Student: The target is the preprotein translocase subunit SecA from Bacillaceae, possibly just one domain of it.

Its sequence: MYLVHFFENKIELLNQLLGSVPAVGEMITVKGRKGKVTDVNQIDDKHVHVQITVEKVVVKNKLTAADLAKKKKR

The starting antibody Fv: VH: EVKLVESGGGVVQPGGSRKLSCAASGFTSSDQLDAWVRQAPGKGPEWVTFIIVDLNFNYYADTVTGRFTISRENAKNTLHLEMSSLRSEDTAMYYCTRIEFTSSLTPPKHVWGAGTTVTVSS VL: DIVLTQSPASLAVSLGQRATISCRASESVVILGTDNYQWFQQKPGQPPRLLIHGTSNLASGVPARFSGSGSGTDFSLNIHPVEEDDFAMYFCQQYILSMSTFGGGTKLEIK

Folding the sequences together gives this model.
């Protein structure tokens, strides 16, 4: 099992336990935005950091990046 | 067959403290997530906190951050929840849960204790 | 956080009929093709029991009259035929470690 952290740039969007390390090109959806894995950095044998590039959304305000950086429930 | 037995519940005054414990028996070793889940009367369950010791990873819900502390005594196979600055909103049944992960594609085994009640009342 | 809205809050069903319980998420999260939704049954005085994991997979020991379906933001638990043992509370859960939440519950009653 791997603890996988998903990032858009420097902002962590979510984390999950996965049975395998994600591959570049695999898809993820967060807040209705479709994203693609662009980089996989295995920190150690159990921890993985994954970068994603998310499809652009026609929104005047990109609050989602800042809001998604919060990992705790409110 | 894993069994989880909670203890330490009871009535406590607002602002008070209480420590819950969960003794586990019959478990297999290695990858597991241990958690406290609470359920207020008539409400859905809420993940309060969990620990994955092998990954050095802890989580706390915003509603309890800074007031609750999860820990595990591996030698005794015992999970603890230290609660402080208790509020009426913390009144609930508290369940100890364990998710055991295997190397196979078999679904993770999810085990719940019977629960222990914490009532915060003046 | 993801808000899960279950409907209805209470459902009365005759034995042998079909019960359908809905769970709607405030936003979609899909990780590597998986929605990561679970369904639980809870009887009075007991902890929740896992029925469905991975949106549509039966948990061990759960009868085939239970089924789960859905994608994106709309998910359902179906019970057919409803039996006497099925009258309980039902909860959906979105299972992402950093944002896992439960629905408010649906009570299934005898009509």
């Amino acid at each position: 099992m791997y603890l996988v952290h998903f990032f858009e740039n420097k902002i962590e969007l979510l984390n999950q336990l996965l049975g395998s390390v994600p591959a570049v090109g695999e898809m993820i959806t967060v807040k209705g935005r479709k994203g693609k894995v662009t980089d996989v950095n295995q920190i150690d044998d159990k921890h993985v950091h994954v970068q994603i590039t998310v499809e652009k959304v026609v929104v005047k305000n990109k609050l989602t990046a800042a809001d998604l950086a919060k990992k705790k429930k409110r | 067959e894993v069994k989880l037995v909670e203890s330490g519940g009871g009535v406590v005054q607002p602002g008070g403290s209480r420590k819950l414990s969960c003794a586990a028996s019959g478990f297999t070793s290695s990858d597991q997530l241990d958690a406290w889940v609470r359920q207020a009367p008539g409400k859905g369950p809420e993940w309060v906190t969990f620990i994955i010791v092998d990954l050095n990873f802890n989580y706390y819900a915003d509603t309890v951050t800074g007031r609750f502390t999860i820990s595990r005594e591996n030698a005794k196979n015992t999970l603890h929840l230290e609660m402080s600055s208790l509020r009426s909103e913390d009144t609930a049944m508290y369940y100890c849960t364990r998710i055991e992960f295997t190397s196979s594609l078999t679904p993770p085994k999810h085990v719940w204790g019977a629960g222990t009640t914490v009532t915060v009342s003046s | 956080d993801i808000v899960l809205t279950q409907s209805p809050a209470s459902l009365a069903v005759s034995l042998g009929q079909r019960a359908t319980i809905s769970c709607r998420a405030s936003e979609s999260v899909v990780i590597l093709g998986t929605d990561n939704y679970q369904w639980f049954q809870q009887k009075p005085g007991q902890p929740p029991r896992l029925l469905i994991h991975g949106t549509s997979n039966l948990a061990s020991g759960v009868p085939a009259r239970f089924s789960g379906s859905g994608s994106g933001t709309d998910f359902s638990l179906n019970i057919h035929p409803v039996e006497e043992d099925d009258f309980a509370m039902y909860f959906c859960q979105q299972y992402i470690l950093s944002m896992s939440t439960f629905g408010g519950g649906t009570k299934l009653e005898i009509k």

Where do they meet?

Tutor: Mostly along the target's strands. The light chain, LC, covers target Leu14 to Leu17 and Met27 to Gly32, while the heavy chain, HC, reaches target Met1, Leu3, Leu17 and His47. Numbering runs sequentially along each chain, without an antibody scheme. All structures and outcomes here are computed, and no experiment supports them.

Student: What happens with HC F57L and LC S98E?

Tutor: This variant is predicted to bind far more weakly than the start, which remains our reference, the best design so far. HC Phe57 normally rests against target Leu3 and His5, and LC Ser98 hydrogen-bonds to target Asn15. The variant cannot be placed reliably, so its contacts are unknown and neither replacement can be singled out.

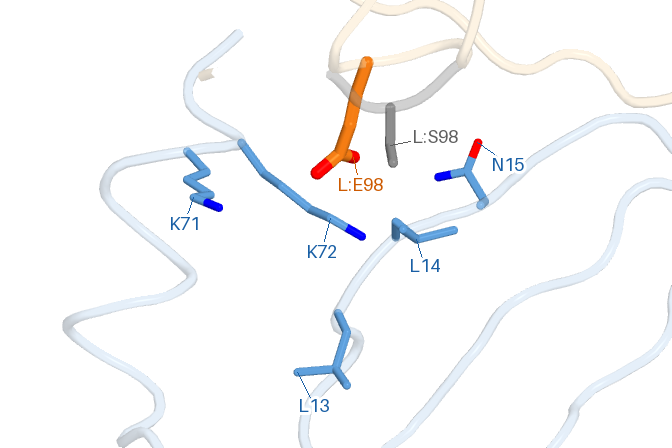
LC S98E near target Leu13, Leu14 and Asn15, with the old side chain gray, the new one orange and target residues blue. In every panel, a dashed line is a polar contact in that particular model; some don't hold up in repeat predictions, and the text doesn't count them.

Student: And HC D54Q with LC Y95G?

Tutor: Predicted binding is about the same, so the reference stays. HC Asp54 only grazes target Lys46, and LC Tyr95 bonds to target Gln16 through its backbone. Neither new residue keeps a lasting contact, and LC Leu32 loses its backbone bond to target Met27. These contacts appear dispensable here.

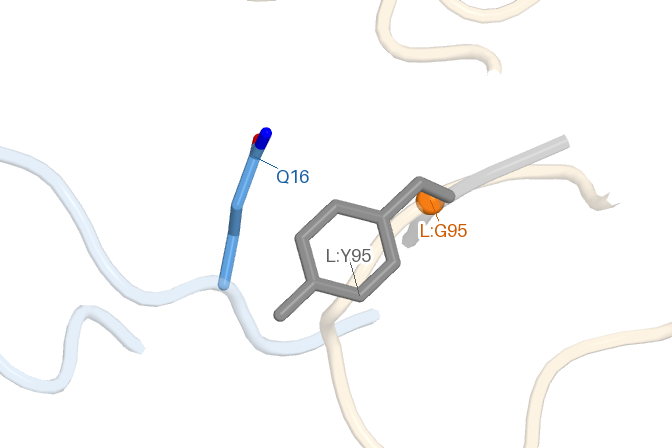
LC Y95G beside target Gln16.

Student: What about LC S28M and S98W?

Tutor: The modelled interaction gets weaker. In the reference, LC Ser28 pairs with the backbone of target Lys31 and Gly32, and LC Ser98 sits against target Leu14 and Asn15. Larger side chains may crowd these close approaches, though the variant's pose is uncertain.

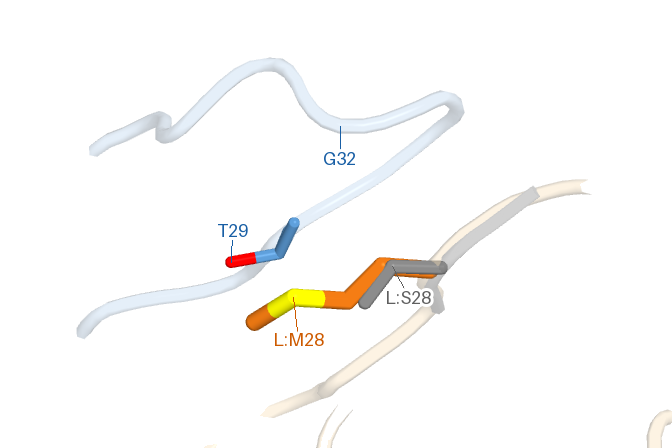
LC S28M, laid onto the reference pose, near target Thr29 and Gly32.

Student: How do LC V30I and S98V fare?

Tutor: They are predicted to weaken binding greatly. LC Val30 normally lies along target Thr29, backbone bonded to backbone, but no dependable arrangement emerges for the variant. Every replacement of LC Ser98 so far accompanies a loss, suggesting that a small polar residue suits target Asn15, although none is tested alone.

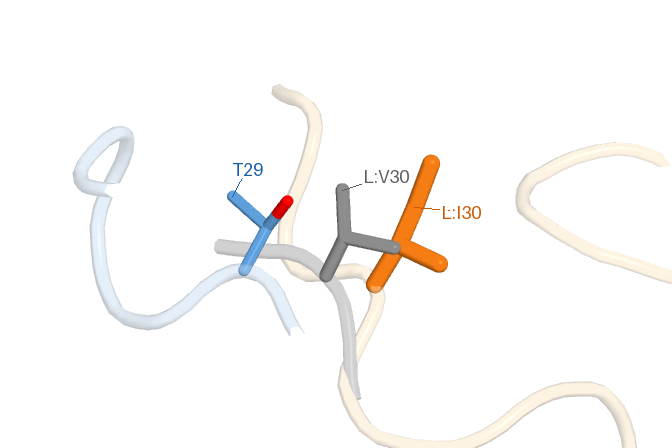
LC V30I beside target Thr29.

Student: What does LC G33Y do?

Tutor: The variant is predicted to bind more weakly. LC Gly33 has no regular partner on the target, and the tyrosine's position is unresolved, so contacts offer no explanation. Glycine may permit a loop shape that tyrosine resists.

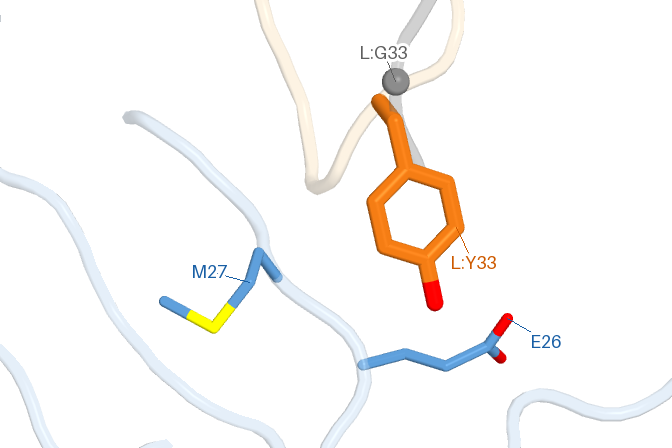
LC G33Y, laid onto the reference pose, near target Glu26 and Met27.

Student: And LC L97F with S100V?

Tutor: Here the modelled interaction gets weaker. LC Leu97 nestles against target Gln16 and Leu17, while LC Ser100 makes no persistent contact. A rigid ring might fit less well than leucine, but without a trustworthy pose that is speculation.

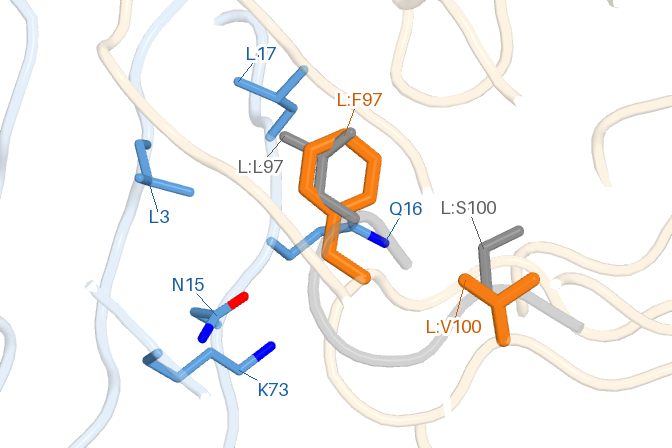
LC L97F and S100V near target Asn15, Gln16 and Leu17.

Student: What comes of LC V30R and I31L?

Tutor: Predicted binding hardly changes, and the reference stands. The pose shifts, with LC Arg30 taking over from LC Ser28 the backbone bonds to target Lys31 and Gly32. LC Leu31 exchanges target Ile28 for Val30, and LC Glu27 gains a salt bridge to target Lys31. Gains and losses may cancel.

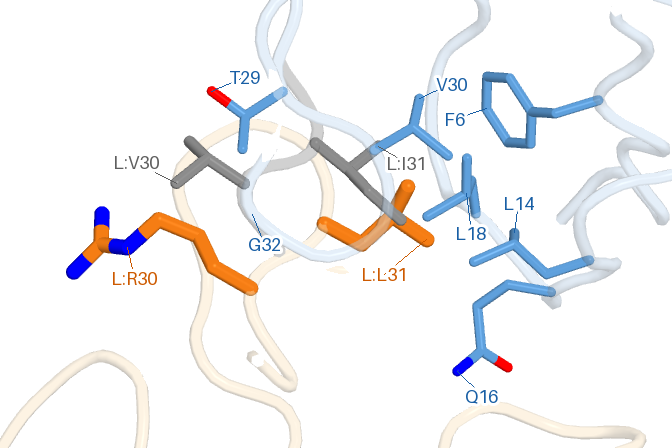
LC V30R and I31L among target Phe6, Leu14, Gln16, Thr29 and Val30.

Student: What about HC F101Y with LC V30E?

Tutor: The modelled interaction gets stronger, making this the reference. HC Tyr101 covers target Met1 and Leu17 just as phenylalanine does. The pose shifts: LC Glu30 leaves target Thr29 and replaces LC Ser28 in backbone pairing with target Lys31 and Gly32. LC Leu32 now bonds to target Thr29 and meets the hydrophobic Leu18 and Ile28. That seating may help, but the previous variant shifts similarly without benefit, and neither replacement is isolated.

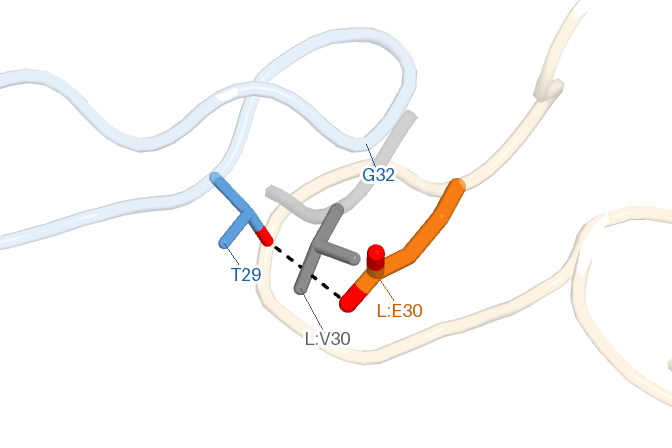
LC V30E near target Thr29 and Gly32.

Student: How about HC L55I and LC E30Y?

Tutor: This pair is predicted to bind more weakly than the new reference. HC Ile55 keeps leucine's packing but loses its backbone bond to target His47, perhaps because it branches nearer the main chain. LC Tyr30 leans on target Thr29 and drops the Gly32 bond. New contacts elsewhere apparently fail to compensate.

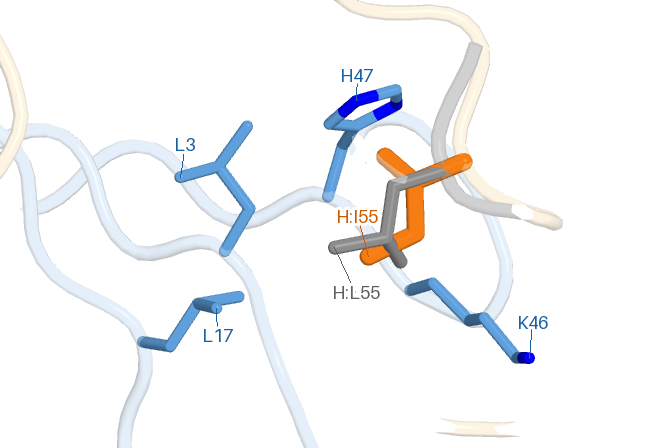
HC L55I among target Leu3, Leu17, Lys46 and His47.

Student: And HC L55G with Y101A?

Tutor: A weaker modelled interaction results. HC Gly55 gives up leucine's hold on target Leu3, Lys46 and His47, while HC Ala101 reaches target Met1 but no longer Leu17. The smaller residues probably bury too little hydrophobic surface.

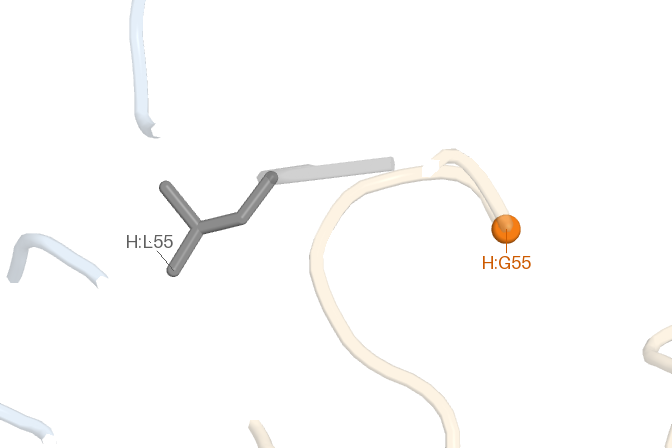
HC L55G, with the old binder laid onto the new pose.

Student: What do LC G33Y and N36S do together?

Tutor: They make the modelled interaction much weaker. LC Gly33 merely brushes target Thr29, whereas tyrosine hydrogen-bonds to the backbone of target Met27. LC position 36 skims target Gln16 either way. These contacts don't explain the drop, though LC G33Y also fares poorly alone.

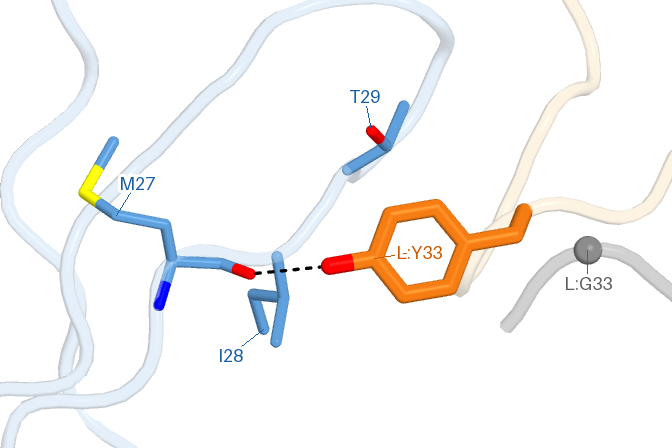
LC G33Y near target Met27, Ile28 and Thr29.

Student: What about LC E30L and I96F?

Tutor: The variant is predicted to bind far more weakly. LC Leu30 touches target Thr29 but lacks the backbone bonds to Lys31 and Gly32. LC Phe96 loses isoleucine's contact with target Leu14 and scarcely reaches Asn15 and Gln16. Either loss could matter.

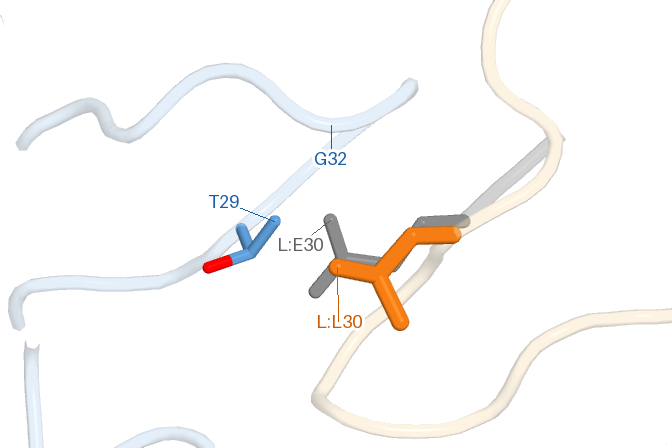
LC E30L near target Thr29 and Gly32, with the old binder laid onto the new pose.

Student: And LC I31L with N36Q?

Tutor: This one is predicted to bind more tightly and becomes the reference. LC Leu31 keeps target Leu14 and Gln16 and adds the hydrophobic Phe6 and Val30. LC Gln36, a carbon longer than asparagine, turns a glancing contact with target Gln16 into a hydrogen bond. LC Leu97 also gains backbone pairing with target Asn15. Both replacements plausibly contribute, but their shares are unknown.

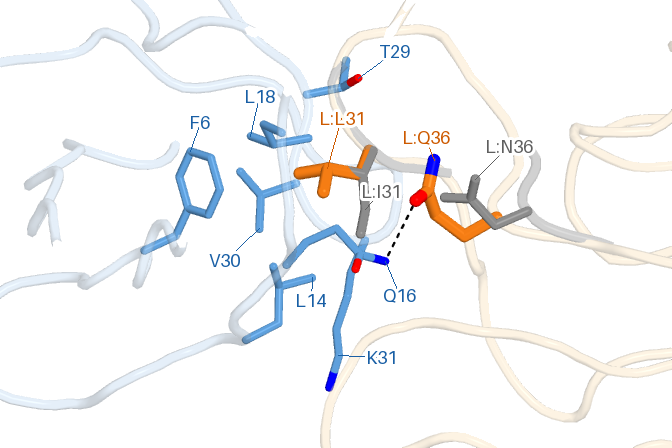
LC I31L and N36Q among target Phe6, Leu14, Gln16 and Val30.

Student: What does LC Y95H do?

Tutor: The modelled interaction gets weaker. The backbone bond to target Gln16 survives, but LC Ser28 loses contact with target Lys31, and LC Glu30 loses a hydrogen bond to target Thr29 and packing against Gly32. Tyrosine may support the neighbouring loop in this pose, although the earlier variant with glycine there shows no clear cost.

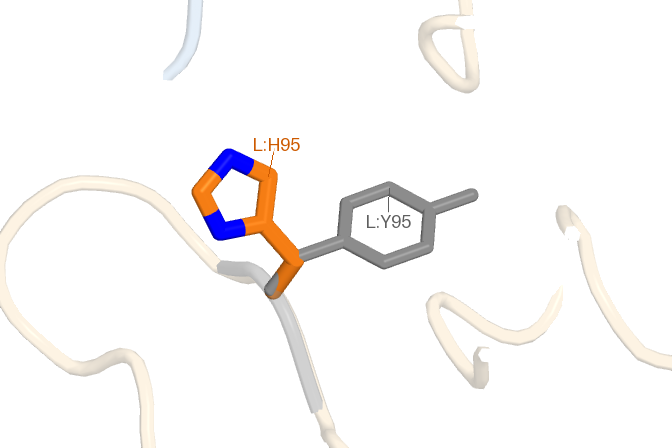
LC Y95H, with the old binder laid onto the new pose.

Student: How does LC I96F fare alone?

Tutor: It is predicted to bind far more tightly and is carried forward as the reference. LC Phe96 retains target Leu14 and also reaches Lys31, whose long carbon chain can lie against a ring. That seemingly outweighs the hydrogen bonds to target Thr29 lost by LC Glu30 and Gly33. The earlier loss with this replacement may therefore reflect LC E30L, or the absence of LC Leu31 and Gln36.

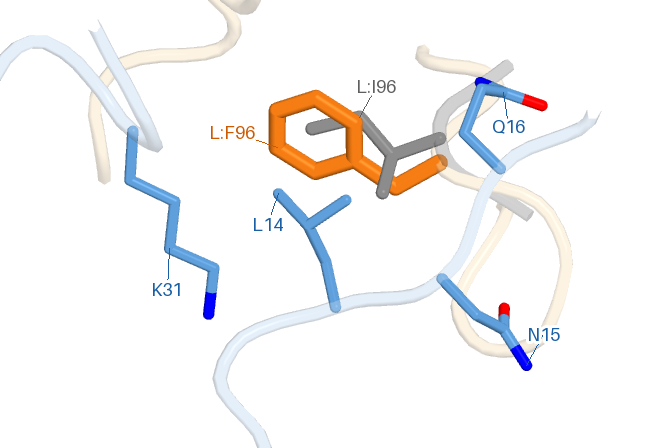
LC I96F among target Leu14, Asn15, Gln16 and Lys31.

Student: And HC L55M with LC E30K?

Tutor: Weaker binding is predicted. HC Met55 keeps leucine's contacts and adds target Met1, Tyr2, Leu3 and Leu17. LC Lys30 preserves the backbone pairing, but LC Ser28 lets go of target Lys31 and Gly32. Repulsion from target Lys31 is conceivable, yet arginine at LC 30 is tolerated in an earlier variant, so the cause is unclear.

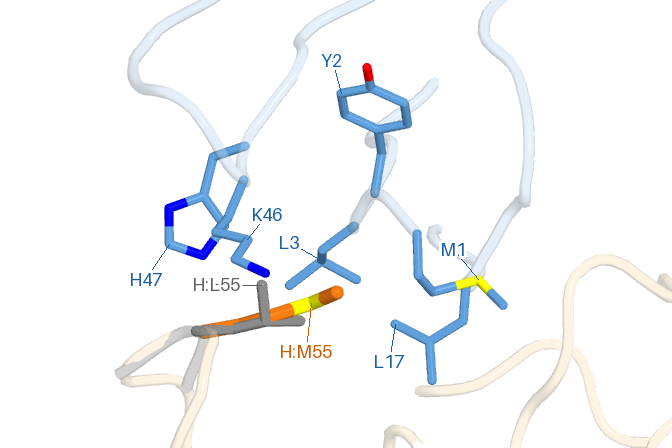
HC L55M among target Met1, Tyr2, Leu3, Leu17, Lys46 and His47.

Student: Which design comes out best?

Tutor: The one with HC F101Y and LC V30E, I31L, N36Q and I96F, which is predicted to bind far more tightly than the start.

Its sequence: VH: EVKLVESGGGVVQPGGSRKLSCAASGFTSSDQLDAWVRQAPGKGPEWVTFIIVDLNFNYYADTVTGRFTISRENAKNTLHLEMSSLRSEDTAMYYCTRIEYTSSLTPPKHVWGAGTTVTVSS VL: DIVLTQSPASLAVSLGQRATISCRASESVELLGTDQYQWFQQKPGQPPRLLIHGTSNLASGVPARFSGSGSGTDFSLNIHPVEEDDFAMYFCQQYFLSMSTFGGGTKLEIK

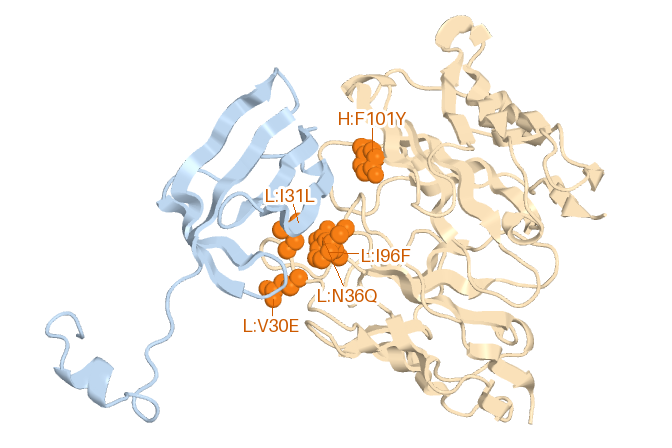
The whole final complex, with the target pale blue, the binder pale orange and side chains that differ from the start as orange spheres.

Student: So what does this target want from a binder?

Tutor: The predictions favor backbone pairing surrounded by hydrophobic packing. LC Glu30 pairs with target Lys31 and Gly32, LC Leu32 with target Thr29, and LC Leu97 with target Asn15. Around them, the favored side chains are leucine at LC 31 against target Phe6 and Val30, phenylalanine at LC 96 across target Leu14 and Lys31, and glutamine at LC 36 reaching target Gln16. On the HC, they are an aromatic at 101 over target Met1 and Leu17, and leucine at 55 beside target Lys46 and His47.

The predictions discourage tyrosine at LC 33 and histidine at LC 95. Less certainly, because the evidence comes from paired replacements, they argue against replacing LC Ser98, shrinking HC 55 and 101, or putting leucine, isoleucine or tyrosine at LC 30.